Side-chain substitutions in a minibinder against HybE

An arginine on one helix of HybE marks the site examined here, meeting the starting binder through both a salt bridge and hydrogen bonds to its backbone. The target is this [NiFe]-hydrogenase assembly chaperone from Burkholderiales, and the binder is a 75-residue, three-helix protein. All structures are computed, and each change in binding reflects a model's assessment of the predicted interface rather than a measurement.

Target sequence: MKPLLEPRVQALVAYFERVQAERMQGIPLLNAALRVEAIGFEWSTTEGDDPVAEGVLITPWFMSLVRLPALALPHHGRVGRSFVRDFGSERFDFIGAHDPAIGYHETCALFSPMGEFATQALARETARQGLALTRPAPQGTPPPVPSRRAFFLGGRA

Starting binder: EDLSEEELEELKEKMEELLEEIEDENDEEKAKPLITELVQLMILMLINDDDYKEYFNSMMERVPEFMKKYKRKKQ

In silico complex, binder last:
């Protein structure tokens, strides 16, 4: 049974709002100009009975790619461990996380701390741009390639 | 909390390994993703272990110190 995307993403947002309210008070890295916001979540393009929602989450302490399973699954000892995952047409190292409200999910922080974002609008635009880079046609390639510098050097040989 | 003592210990070990890797890294651009990962794990610990807050605050003061180290090694 597959939940609707929007309620699932709303549960993710509510969970991180609770983390902010309950665990992050007094933590100096918080950017008070920002609020928790989900950007561009959609079900993965991979077919399966247990689809994964993929999107970007903005919080006062990080901006992260998120892989959110459709069901609230147990963590099976995966919290804090790293896994190479597809995200759109790219691959990243994701870290396992869990909460009973949303179950097992995976995050790959793009920014932490968030001090370079003066406004929510700037963070949102950055999140949209980063997300768009992950959503060209699927490539099935290994982790993101090295900089153009490394590729260019190999081509010269 | 949902994490066992063994799971919390594995997180601490991974964080210590990252700290060693960051300490040995002289290139700021290579260090940035390692620092981001360390902060992500520190936040995960903070969420799962309320007693971790003092250590978290100490670690967050060290993040700017890693950046100072890189600037000195640019010479």
């Amino acid at each position: 049974m597959k939940p609707l995307l929007e309620p699932r993403v709303q549960a993710l947002v509510a969970y991180f709002e609770r983390v902010q309210a309950e665990r992050m008070q007094g933590i100096p890295l918080l950017n008070a100009a920002l609020r928790v916001e989900a950007i561009g979540f959609e079900w993965s393009t991979t077919e399966g009975d247990d689809p994964v929602a993929e999107g970007v989450l903005i919080t006062p302490w990080f901006m992260s790619l998120v892989r959110l399973p459709a069901l609230a699954l147990p963590h099976h000892g995966r919290v804090g461990r790293s896994f190479v995952r597809d995200f759109g047409s790219e691959r990243f190292d994701f870290i396992g996380a869990h909460d009973p409200a949303i179950g097992y999910h995976e995050t790959c922080a793009l920014f932490s701390p968030m001090g370079e974002f003066a406004t929510q609008a700037l963070a949102r635009e950055t999140a949209r741009q980063g997300l768009a880079l992950t959503r060209p046609a699927p490539q099935g390639t290994p982790p993101p390639v090295p900089s153009r510098r490394a590729f260019f050097l190999g081509g010269r040989a | 909390e949902d994490l066992s003592e063994e799971e919390l210990e594995e997180l601490k070990e991974k964080m210590e390994e990252l700290l060693e890797e960051i300490e040995d890294e002289n290139d700021e651009e290579k260090a940035k993703p390692l620092i981001t990962e360390l902060v992500q794990l520190m936040i995960l610990m903070l969420i799962n272990d309320d007693d971790y807050k003092e250590y978290f605050n100490s670690m967050m003061e060290r993040v700017p110190e890693f950046m100072k180290k890189y600037k000195r090694k640019k010479q």

The binder's central helix 2 lies across the target's strands, with helix 1 beside the target's Gly80 to Ser82 and helix 3 against the target loop bearing Ile27 and Leu29. Substitutions are always in the binder and are made on the template, the best design so far.

(1) Asp2→Val/Glu10→Trp is predicted to bind as strongly as the template. In the binder's opening loop, Asp2 only grazes the target's His75 and Pro100, whereas valine rests against its His98 and Pro100. On helix 1, tryptophan replaces a salt bridge to the target's Arg81 with packing on that residue and Gly80. The new packing may offset the lost charge pair, or neither may matter much. The template is kept.

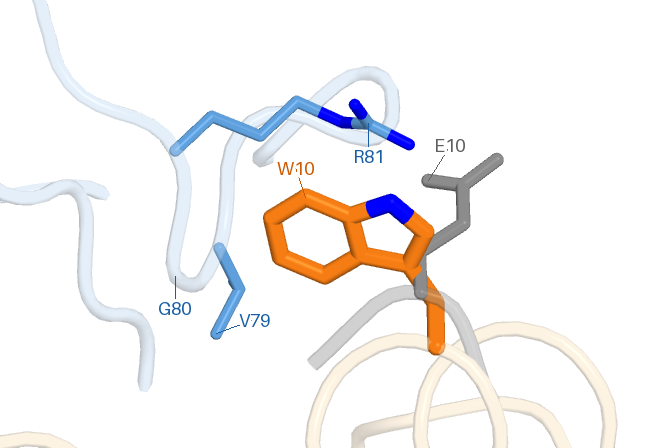
Glu10→Trp beside the target's Val79, Gly80 and Arg81, with the old side chain gray, the new one orange and target residues blue. In every panel, a dashed line is a polar contact in that particular model; a bond that most other predictions lack is treated as absent in the text.

(2) According to the prediction, Asp49→Glu makes the binder no better or worse at holding the target. This residue, in the loop after helix 2, only brushes the target's Arg23, and a longer side chain of the same charge does likewise. Added contacts elsewhere, from the binder's Glu7 and Thr36 to the target's Gly77 and Phe111 respectively, bring no evident benefit. Asp49 stays.

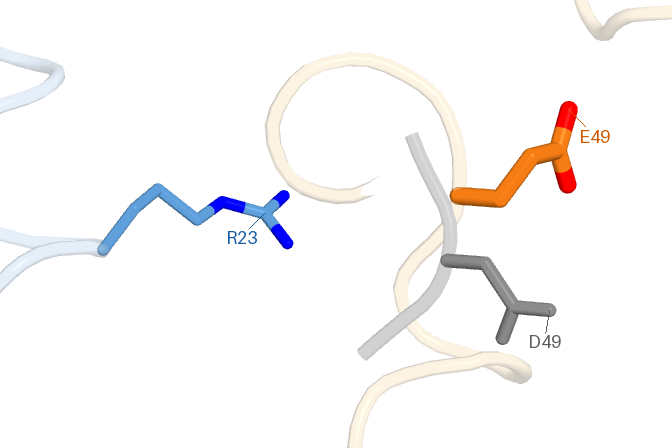
Asp49→Glu near the target's Arg23.

(3) Lys53→Gly is computed to be neutral for binding. The helix 3 lysine hydrogen-bonds to the backbone of the target's Gln25 and lies against its Ile27, while glycine makes no lasting contact. These lysine interactions therefore appear dispensable. The template retains Lys53.

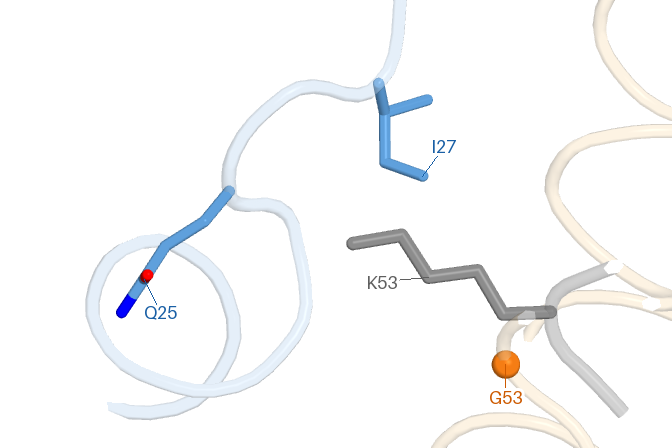
Lys53→Gly with the target's Gln25 and Ile27.

(4) Adding Leu38→Ala/Asp50→Ala should leave binding no different. Position 38, on helix 2, has no persistent target contact in either form. Alanine at loop position 50 gives up the salt bridge to the target's Arg23, which suggests that this charge pair contributes little. Neither substitution is carried forward.

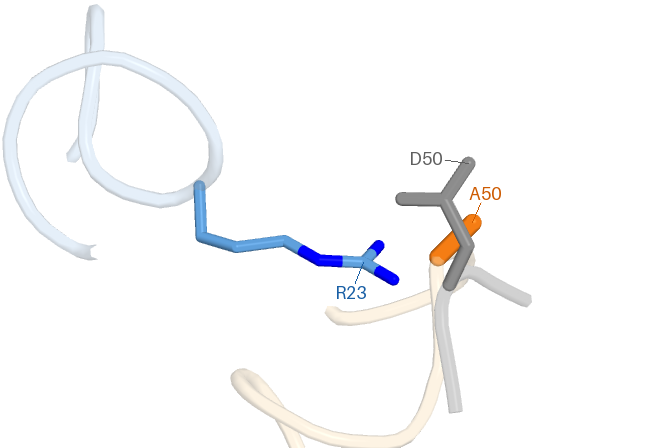
Asp50→Ala next to the target's Arg23.

(5) For the Met60→Ala variant, predicted binding persists unchanged. Methionine on helix 3 leans on the target's Leu29, and the short alanine no longer does. That hydrophobic contact seems to carry little weight in this template, which is kept.

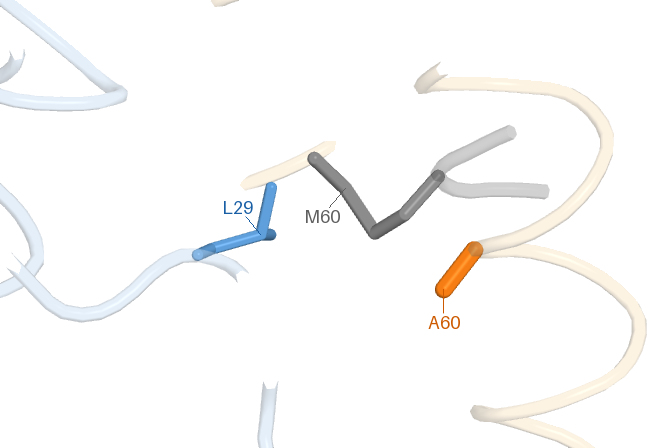
Met60→Ala opposite the target's Leu29.

(6) In modelled binding, the Gln40→His variant is unchanged. From the middle of helix 2, glutamine packs against the target's Ile95 and Ala109 and hydrogen-bonds to its Thr107 side chain and to the backbone of Thr107 and Ala109. Histidine keeps the side-chain bond and loses the backbone bonds, but its ring also covers the target's Phe62, Thr107 and Cys108. Broader packing plausibly compensates for the lost bonds. Gln40 is retained.

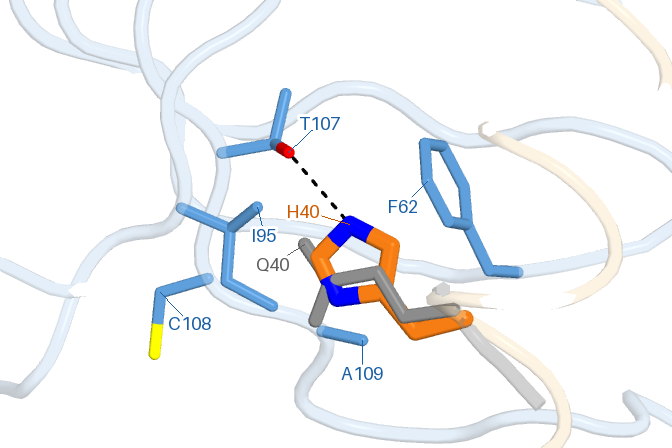
Gln40→His among the target's Phe62, Ile95, Thr107, Cys108 and Ala109.

(7) The Glu10→Gly binder is expected to bind as strongly as the template. Glycine removes the salt bridge to the target's Arg81 and offers nothing in its place, although the binder's Lys32 now touches the target's Arg149. Together with the tryptophan variant, this suggests that the bridge is not needed. The template stands.

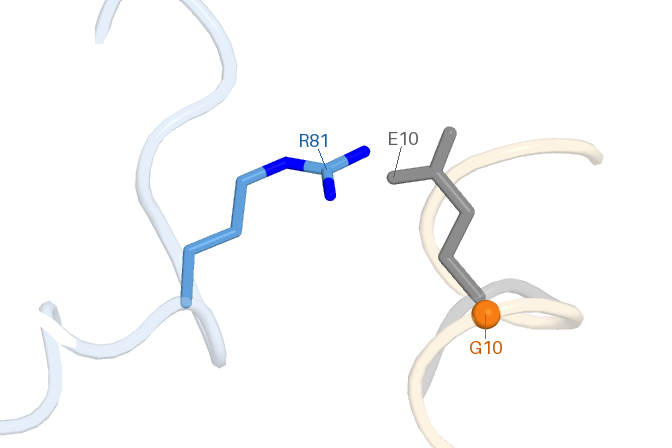
Glu10→Gly beside the target's Arg81.

(8) According to the prediction, Val39→Leu makes the binder better at holding the target. Valine on helix 2 falls just short of firm contact with the target's Leu29 and Ser112. Leucine, one carbon longer, settles against both and against the target's Pro113. It probably fills a largely nonpolar gap between these loops, and it is also generally better suited to a helix than valine. This variant becomes the template.

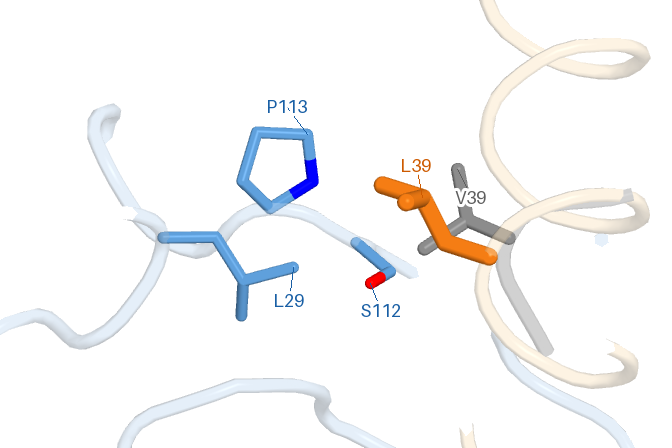
Val39→Leu with the target's Leu29, Ser112 and Pro113.

(9) Ile47→Leu is neutral for predicted binding. Near the end of helix 2, both isomers sit against the target's Val19, and leucine also leans on its Arg23. The surface seems to accept either branching pattern at this size. Ile47 stays.

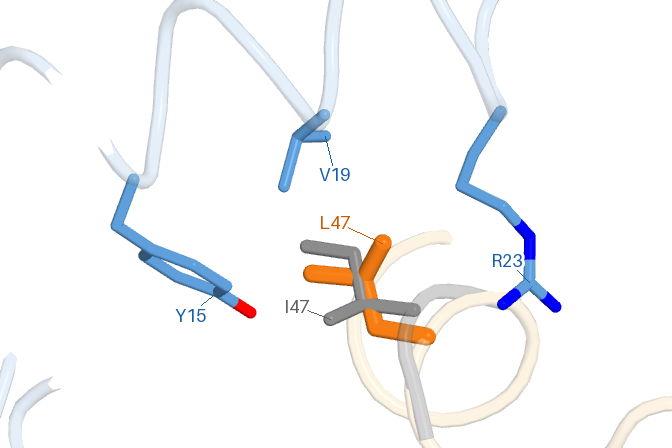
Ile47→Leu facing the target's Tyr15, Val19 and Arg23.

(10) Adding Gln40→Glu/Tyr70→Ile should make binding tighter, according to the model. Glutamate preserves the packing on the target's Ile95 and Ala109 and the hydrogen bonds to its Thr107 side chain and Ala109 backbone. It loses the Thr107 backbone bond and reaches the target's Phe62. A carboxylate may accept the remaining bonds better than glutamine or histidine can. Position 70, on helix 3, has no sustained target contact, but could act through the binder's fold, so neither substitution can be credited alone. Both enter the template.

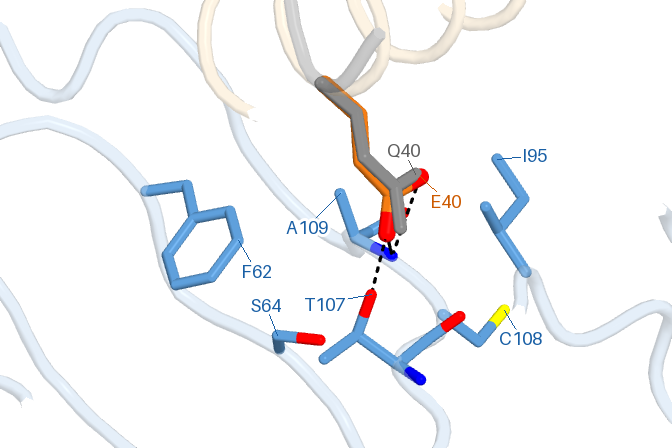
Gln40→Glu surrounded by the target's Phe62, Ser64, Ile95, Thr107, Cys108 and Ala109.

(11) For the Asn48→Asp/Asp50→Ala variant, computed binding remains level. Asn48, at the end of helix 2, skims the target's Arg23 and Val79, and aspartate skims only Arg23, forming no salt bridge. In this template Asp50 simply packs against that arginine, as alanine also does. The binder's Asp2 gains hydrogen bonds to the target's His75 and His98 without apparent effect. The pair is not adopted.

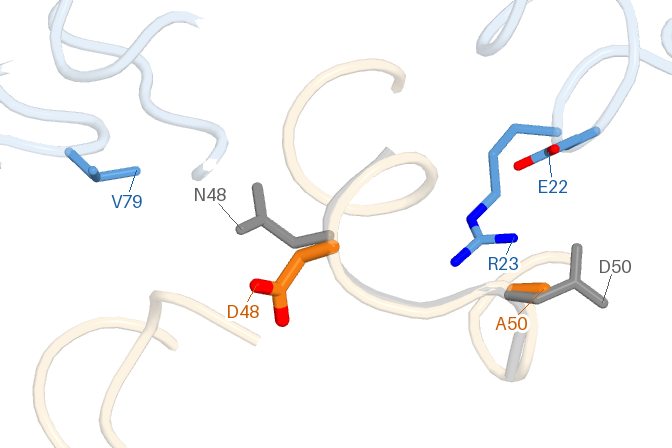
Asn48→Asp/Asp50→Ala with the target's Glu22, Arg23 and Val79.

(12) In predicted binding, the Glu10→Ile variant is unchanged. Isoleucine trades the salt bridge for a glancing contact with the target's Arg81, while the binder's Leu11 and Lys14 regain contact with the target's Gly80. Aromatic, aliphatic and absent side chains all appear tolerated here. Glu10 remains.

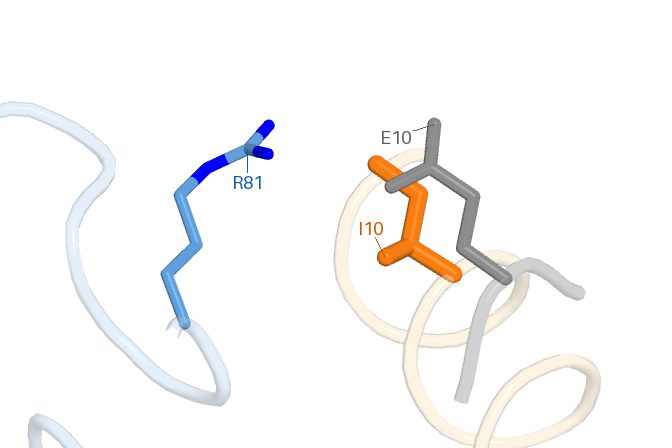
Glu10→Ile near the target's Arg81.

(13) The Lys53→Arg binder is predicted to bind more strongly than the template. Arginine keeps the hydrogen bond to the backbone of the target's Gln25 and adds one to the backbone of its Arg23. It gives up the packing on the target's Ile27, and the binder's Phe56 loses touch with the target's Leu29. Since glycine was neutral earlier, the gain probably reflects something lysine lacks, such as a broad guanidinium group able to engage the Arg23 carbonyl. Arg53 joins the template.

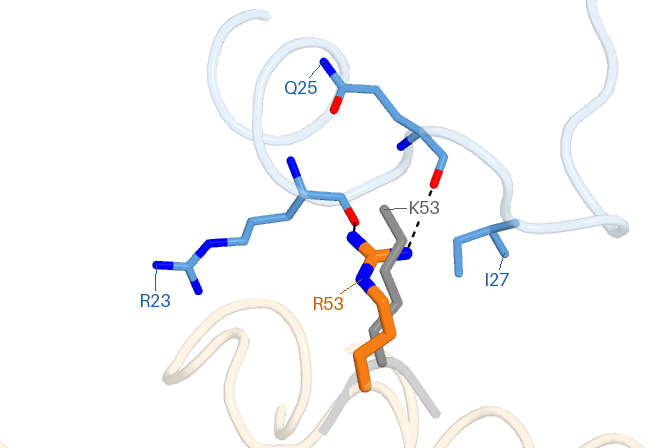
Lys53→Arg with the target's Arg23, Gln25 and Ile27.

(14) According to the prediction, Lys14→Ser/Lys30→Tyr makes the binder worse at holding the target. Lys14 on helix 1 hydrogen-bonds to the target's Ser82, which the shorter serine does not reach. Position 30, on helix 2, makes no regular target contact as either residue, and a new contact between the binder's Ile43 and the target's Leu29 does not rescue the variant. Losing the long lysine at position 14 is a possible cause, but an indirect effect of the tyrosine cannot be excluded. Both lysines stay.

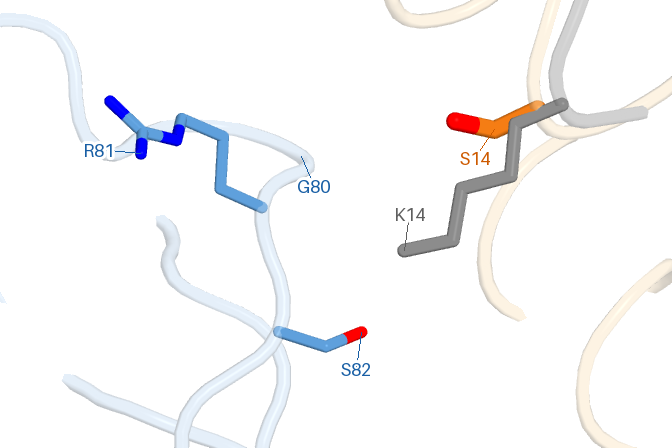
Lys14→Ser opposite the target's Gly80, Arg81 and Ser82.

(15) Leu41→Lys is modelled as neutral for binding. Leucine on helix 2 rests on the target's Ile95, whereas lysine only grazes that residue and the target's Ser82. The binder's Leu44 now packs against Ile95, perhaps compensating. The bond from the binder's Lys14 to Ser82 also disappears, so its loss alone may not explain the preceding result. The template keeps Leu41.

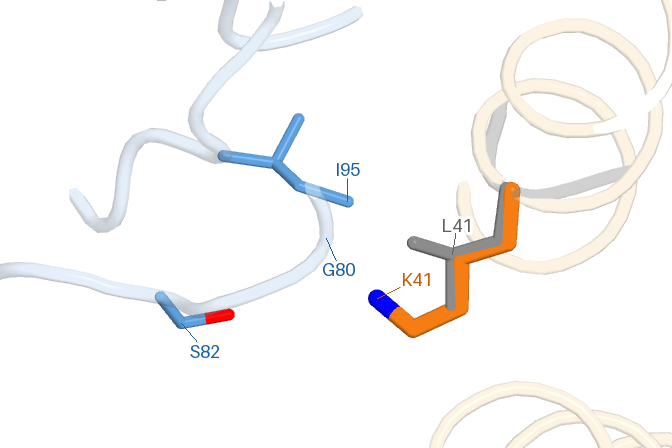
Leu41→Lys near the target's Gly80, Ser82 and Ile95.

(16) Adding Pro64→Gln is expected to make binding tighter. Proline in helix 3 has no stable target contact, while glutamine packs against the target's Pro28, as the binder's Met60 now does too. Proline interrupts helical hydrogen bonding, so replacing it may let the helix lie closer to this loop. The binder's Arg53 loses its bond to the target's Gln25 backbone but keeps the one to Arg23. This variant becomes the template.

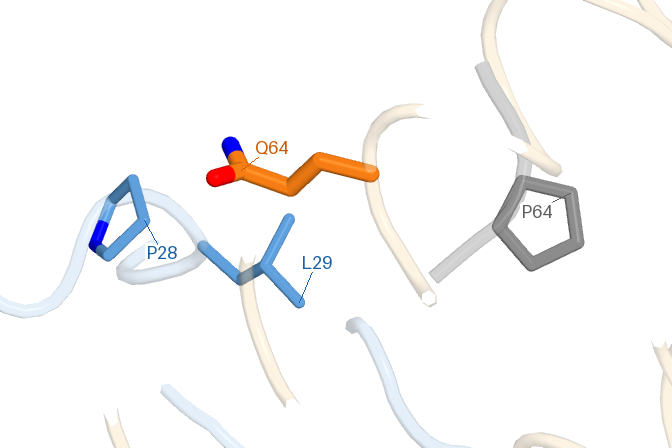
Pro64→Gln with the target's Pro28 and Leu29, the old binder being superimposed on the new pose.

The best design overall carries Val39→Leu/Gln40→Glu/Lys53→Arg/Pro64→Gln/Tyr70→Ile. It is predicted to bind far better than the starting binder, and its interface is modelled with confidence.

Final binder: EDLSEEELEELKEKMEELLEEIEDENDEEKAKPLITELLELMILMLINDDDYREYFNSMMERVQEFMKKIKRKKQ

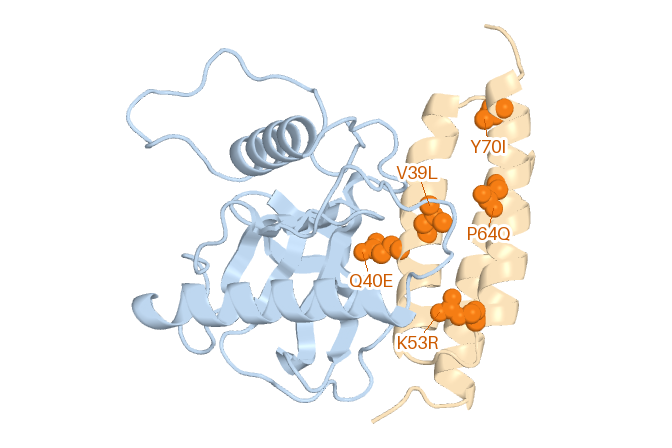
The final complex, with the target pale blue, the binder pale orange and side chains that differ from the start shown as orange spheres.

The predictions favor an interface centred on binder helix 2. Position 39 suits an aliphatic side chain long enough to reach the target's Leu29, Ser112 and Pro113. Position 40 suits a hydrogen-bond acceptor for the target's Thr107 and Ala109 backbone, with glutamate favored when accompanied by Ile70. The binder's Thr36, Ile43, Leu44 and Leu46 supply surrounding packing but are untested, and position 47 takes isoleucine or leucine against the target's Val19. On helix 3, the predictions favor arginine at 53, bonded to the backbone of the target's Arg23, and glutamine at 64, against the target's Pro28.

They argue against a short side chain at binder position 39, proline at 64, and serine at 14 combined with tyrosine at 30. Salt bridges from binder positions 10 and 50 to the target's Arg81 and Arg23 appear optional. Close packing on the target's loops and hydrogen bonds to its backbone seem to count for more in predicted binding.